The target is ribosome hibernation promoting factor from Myxococcota, possibly one domain of the full protein, and the binder is a nanobody. Residues are numbered sequentially along each chain.

Target sequence: MEIQHTAKDFELTDAIRGYAEEKFGKACSQLDGFSGIRLHLTYEQIGHSNHGDNQGCTAILFVPNSEPLKAEEATSDLYATIDAAAKDIERQVRRYREKHIERQQRGG
Starting nanobody: QVQLVESGGGLVQAGGSLRLSCAASRSIDNIIAMGWYRQAPGKQRELVADILIFGSTGYADSVKGRFTIARDNAKNTAYLQMNSLKPEDTAVYYCNALLLRRRVVSLWGQGTQVTVSS

Every verdict on binding below is a prediction resting on a modelled interface; structures and outcomes alike are computed, not measured.

The first round sets L98->M + R103->Y against the starting nanobody, which is the incumbent, the best design so far. Both residues lie in CDR3. L98 packs against the target's F62, and R103 forms a salt bridge with the target's E72. Predicted binding is reduced, and the incumbent stays. The model does not settle on a position for either new side chain. Tyrosine carries no charge to pair with E72, which may be part of the cost, but the two changes came together and cannot be told apart.

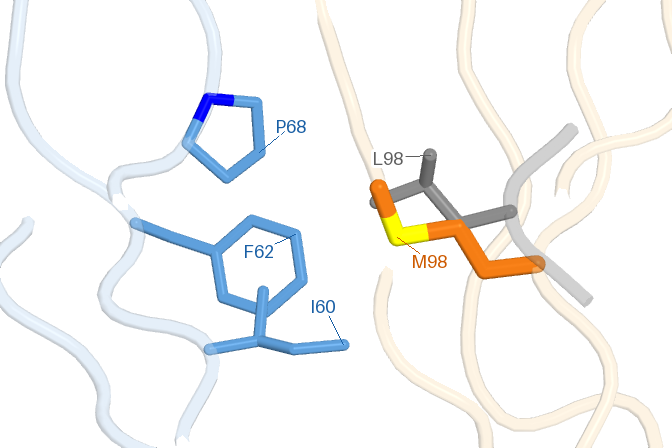
Close-up of L98->M, with the old side chain in gray, the new one in orange and the target's I60, F62 and P68 in blue. The close-ups each come from a single predicted structure, whose polar contacts are dashed; the text follows the consensus of the predictions, so the two can differ.

The next round moves to CDR2 with L52->F + G58->A. In the incumbent, L52 packs on the target's R38 and F62, while G58 only grazes R38. The pair comes out behind in the prediction and is dropped. Neither new residue has a dependable modelled placement, so there are no new contacts to read. Both changes add bulk, which this surface may not have room for, though the share of each is unknown.

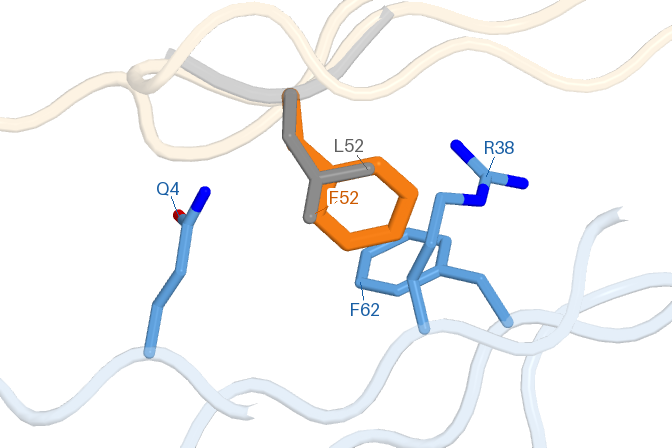
Close-up of L52->F, laid onto the earlier design's pose, near the target's Q4, R38 and F62.

N30->E + D50->E follows. N30, in CDR1, makes only marginal contact with the target's K8; D50, in CDR2, holds a salt bridge with the target's R38. Predicted binding is reduced again, and the incumbent is kept. The model is unsure where either glutamate sits. Both carry the negative charge that should suit a basic neighbour, so charge alone does not secure a gain. The extra length of glutamate at 50 may disturb the pairing with R38, but the round does not isolate it.

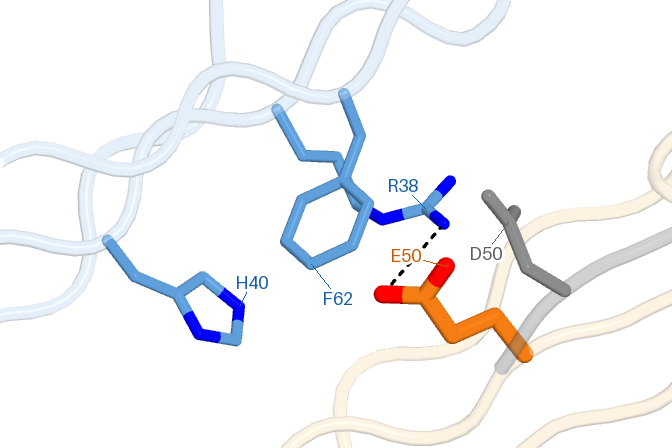
Close-up of D50->E, with the target's R38, H40 and F62.

G58->T is tried alone. The glycine, which has no side chain, sits at the edge of the contact with the target's R38. The threonine version falls behind in the prediction, and the incumbent remains. No reliable position emerges for T58. The likeliest reading is simple bulk: a branched side chain now has to fit where there was none.

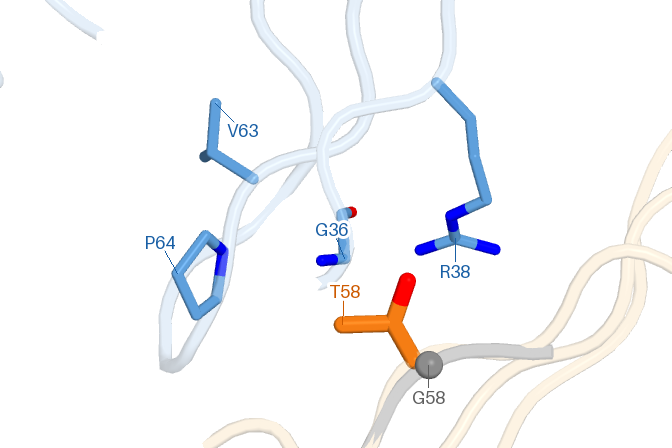
Close-up of G58->T, laid onto the earlier design's pose, with the target's G36, R38, V63 and P64.

In N30->R, the CDR1 asparagine that lightly touches the target's K8 gives way to arginine. Predicted binding is reduced, so N30 stays in the incumbent. The modelled placement of R30 is uncertain, but arginine and K8 are both positively charged, and repulsion between them is a plausible cause.

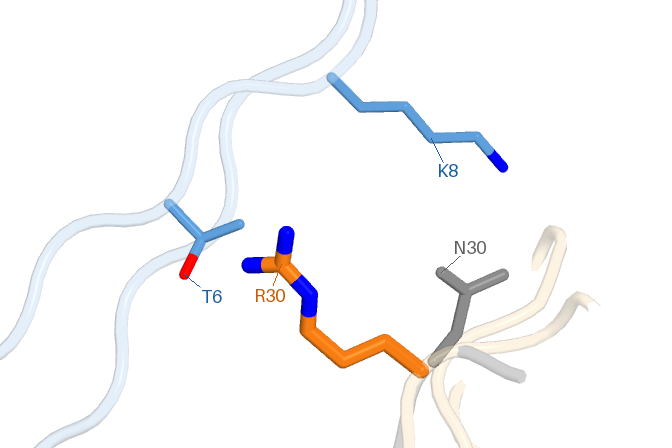
Close-up of N30->R, with the target's T6 and K8.

L52->S + V104->A trims two nonpolar side chains at once. L52 packs on the target's R38 and F62; V104, in CDR3, packs on I60 and K70, and its backbone hydrogen-bonds to E72. The double change comes out behind in the prediction and is not carried forward. Neither new residue is placed with confidence. Both are smaller than what they replace, so lost nonpolar contact probably contributes, in proportions this round cannot give.

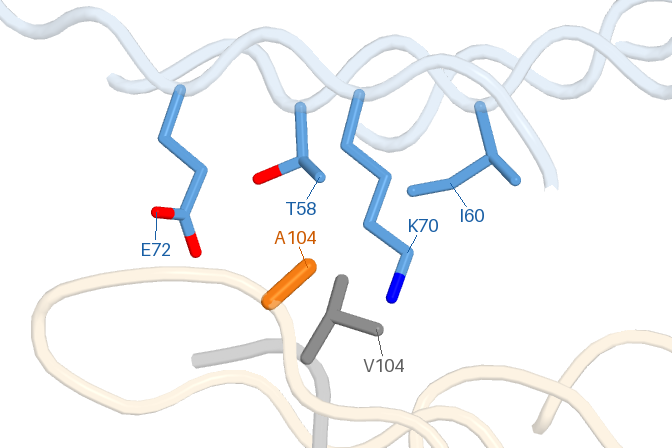
Close-up of V104->A, with the target's T58, I60, K70 and E72.

L52->V makes a milder cut at the same CDR2 position, again starting from a leucine that lies against the target's R38 and F62. Predicted binding is still reduced, and L52 survives. The model gives no trustworthy position for V52. Valine is as nonpolar as leucine but shorter, so reach may be what is missing.

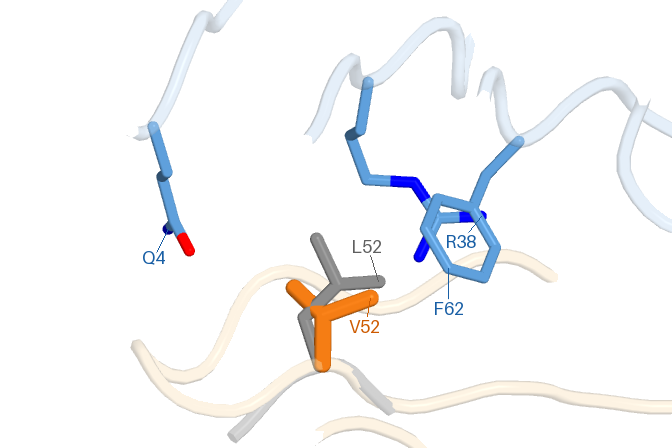
Close-up of L52->V, laid onto the earlier design's pose, with the target's Q4, R38 and F62.

L52->M keeps the position nonpolar, with a long, flexible side chain in place of the leucine on R38 and F62. Predicted binding is essentially unchanged, and the incumbent keeps its leucine. M52 packs on the target's Q4, R38 and H40, and no longer on F62. Methionine's length probably lets it find replacement contacts for the one it gives up.

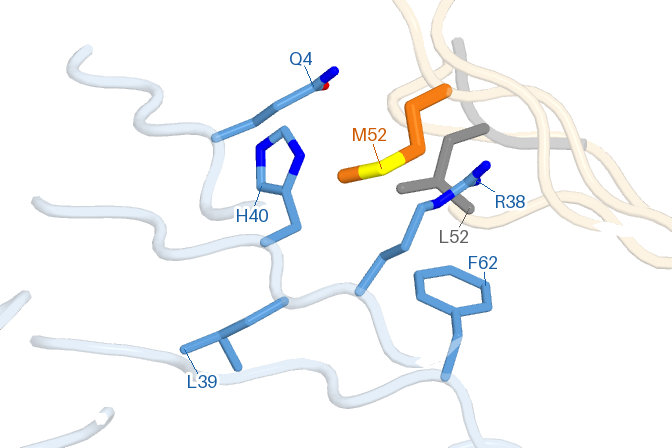
Close-up of L52->M, with the target's Q4, R38, L39, H40 and F62.

R103->H + S106->D returns to CDR3. R103 holds its salt bridge with the target's E72, while S106 has no lasting contact with the target. Predicted binding is greatly improved, and the pair becomes part of a new incumbent. H103 now hydrogen-bonds to E72, and D106 forms a salt bridge with the target's K70. The new pairing of opposite charges at K70 is a likely contributor, but the two changes were not tested separately.

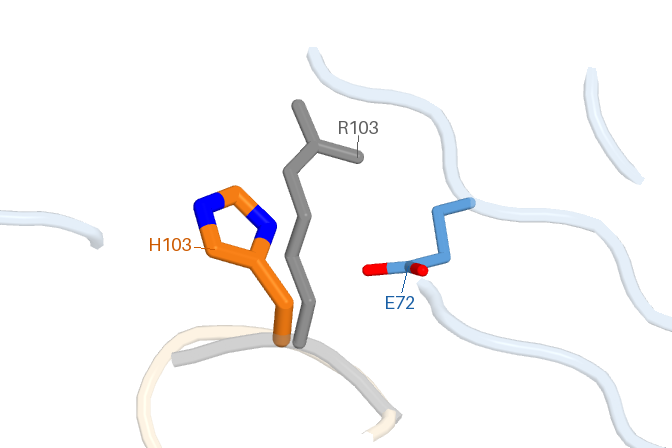
Close-up of R103->H, with the target's E72.

I31->L exchanges one nonpolar CDR1 residue for another of the same size. I31 has no steady contact with the target. The change comes out ahead in the prediction, and L31 joins the incumbent. L31 does not touch the target steadily either, so the contacts offer no explanation. An indirect effect on the shape of the loop is possible, but nothing here shows it.

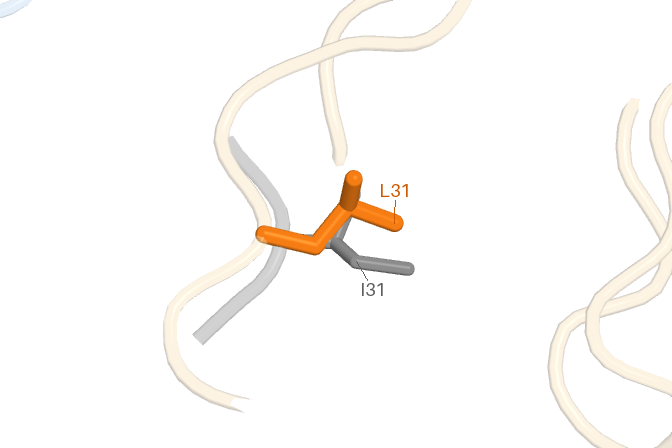
Close-up of I31->L, where no target residue is near enough to be drawn.

D50->G removes the CDR2 acid that forms a salt bridge with the target's R38. Predicted binding is greatly reduced, and D50 is retained. The model cannot place G50 with confidence. Glycine has no side chain and no charge to offer R38, which probably accounts for much of the loss.

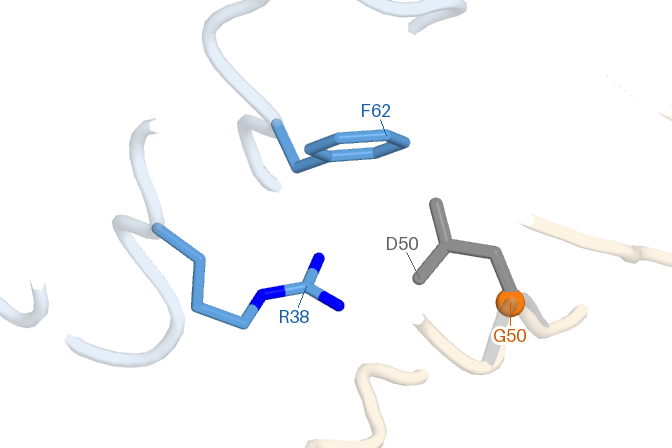
Close-up of D50->G, laid onto the earlier design's pose, with the target's R38 and F62.

V104->P alters the middle of the CDR3 contact, where V104 packs on the target's I60, K70 and E72 and its backbone hydrogen-bonds to E72. Predicted binding is improved, and P104 enters the incumbent. The proline packs on T58 as well as I60, K70 and E72, though the backbone hydrogen bond is gone. Nearby, L98 gains contact with K70, while I32 loses its contact with I60. The broader nonpolar packing may outweigh the lost hydrogen bond.

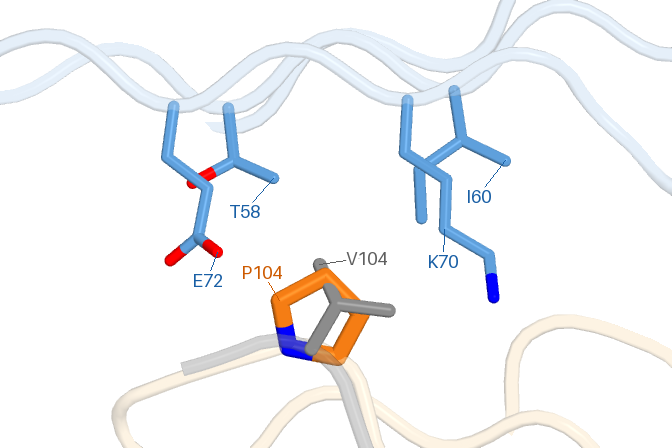
Close-up of V104->P, with the target's T58, I60, K70 and E72.

L98->I tests a close relative of the CDR3 leucine, which in the incumbent packs on the target's I60, F62 and K70. The isoleucine version falls behind in the prediction, and L98 stays. I98 keeps F62 and picks up P68, but loses I60 and K70. The two side chains are equal in size and differ in branching, so shape is the probable issue.

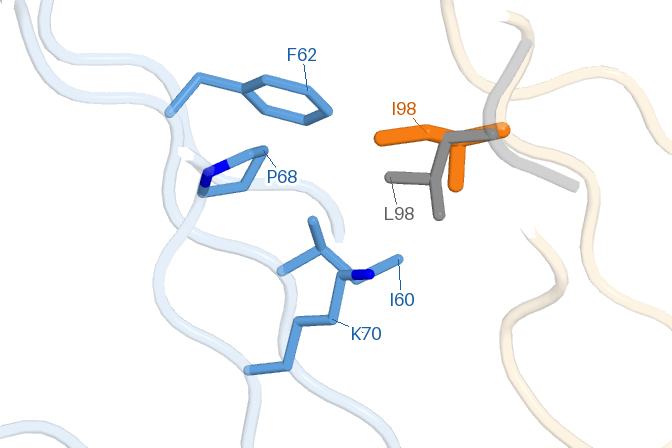
Close-up of L98->I, with the target's I60, F62, P68 and K70.

L52->S is now made on its own. L52 still packs on the target's R38 and F62. Predicted binding is greatly reduced, and the incumbent is untouched. The model finds no settled position for S52. Serine is small and polar, and so a poor substitute for leucine against F62.

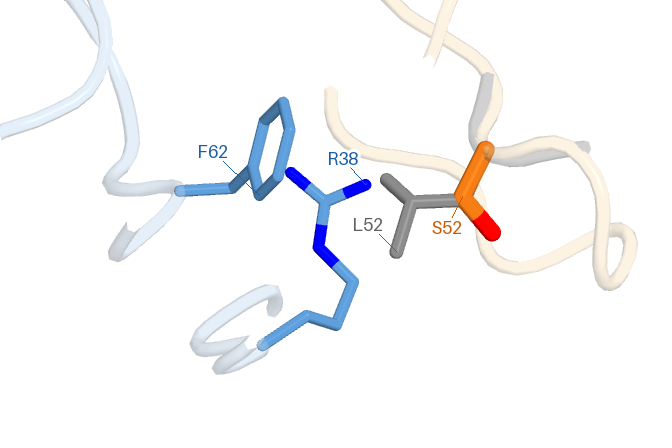
Close-up of L52->S, laid onto the earlier design's pose, with the target's R38 and F62.

I32->T + A33->G changes two neighbours in CDR1. I32 packs on the target's H40 and F62, and A33 on F62. The pair comes out far behind in the prediction and goes no further. Neither replacement is placed dependably. Both changes take away nonpolar surface that faces F62, a reasonable explanation for the pair but not for either change alone.

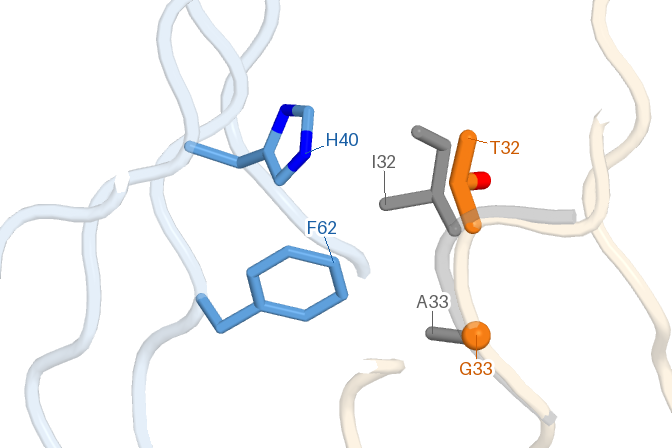
Close-up of I32->T and A33->G, laid onto the earlier design's pose, with the target's H40 and F62.

H103->R + D106->T revisits the far end of CDR3. H103 hydrogen-bonds to and packs on the target's E72, and D106 holds the salt bridge with K70. Predicted binding is greatly reduced, and the incumbent stands. R103 does form a salt bridge with E72, but T106 merely brushes K70, and L98 loses its contact with K70. Losing the negative charge opposite K70 is the likelier cost, although the changes were made together.

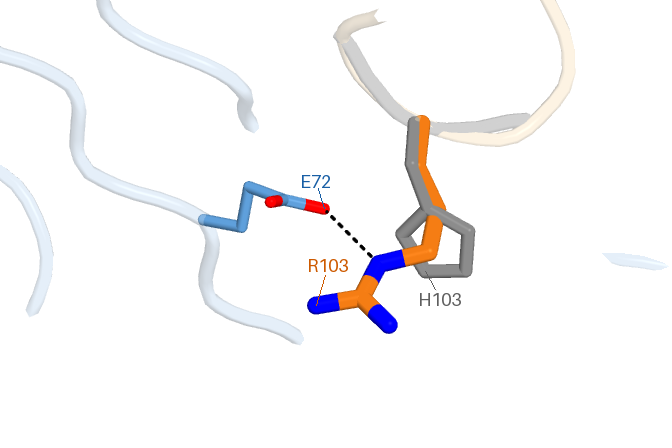
Close-up of H103->R, with the target's E72.

The best design overall therefore carries I31->L, R103->H, V104->P and S106->D, and its predicted binding is far better than that of the starting nanobody.

Final nanobody: QVQLVESGGGLVQAGGSLRLSCAASRSIDNLIAMGWYRQAPGKQRELVADILIFGSTGYADSVKGRFTIARDNAKNTAYLQMNSLKPEDTAVYYCNALLLRRHPVDLWGQGTQVTVSS

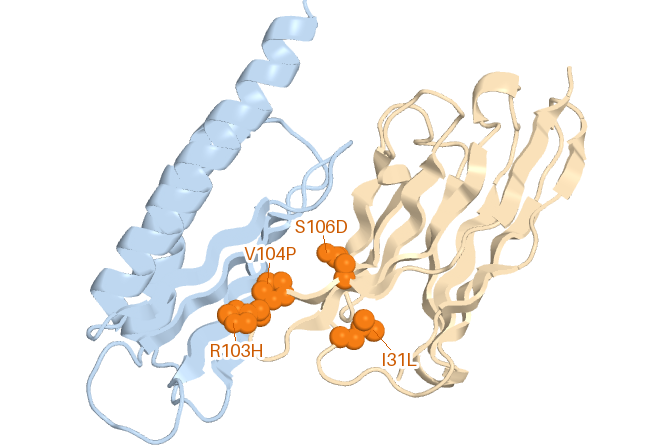
The whole final complex, with the target in pale blue, the binder in pale orange and the side chains that differ from the start as orange spheres.

For this target, the predictions favor a nonpolar centre flanked by well-matched charges. The target's F62 anchors that centre, and the binder's I32, A33, L52 and L98 gather on it. Position 52 wants a long, nonpolar side chain: leucine and methionine are predicted to serve equally, while valine and serine fall short. Phenylalanine also failed there, but only alongside another change. Leucine is favored over isoleucine at 98; methionine there was tried only in a pair. I32 and A33 are best left nonpolar, though their separate weights are unknown.

Around this centre, charge matters. An acid at 50 should face the target's R38. Aspartate is the safe choice, since glycine is predicted to cost a great deal and glutamate lost only in company. At the CDR3 end, histidine at 103 by E72 and aspartate at 106 by K70 are favored as a pair, with their shares unresolved. Between them, proline at 104 is predicted to beat valine.

What to avoid follows from the same results: arginine at 30, close to the target's K8; threonine at 58, where glycine fits; and small or polar replacements at the positions facing F62. Leucine at 31 is also favored, for reasons the contacts do not reveal.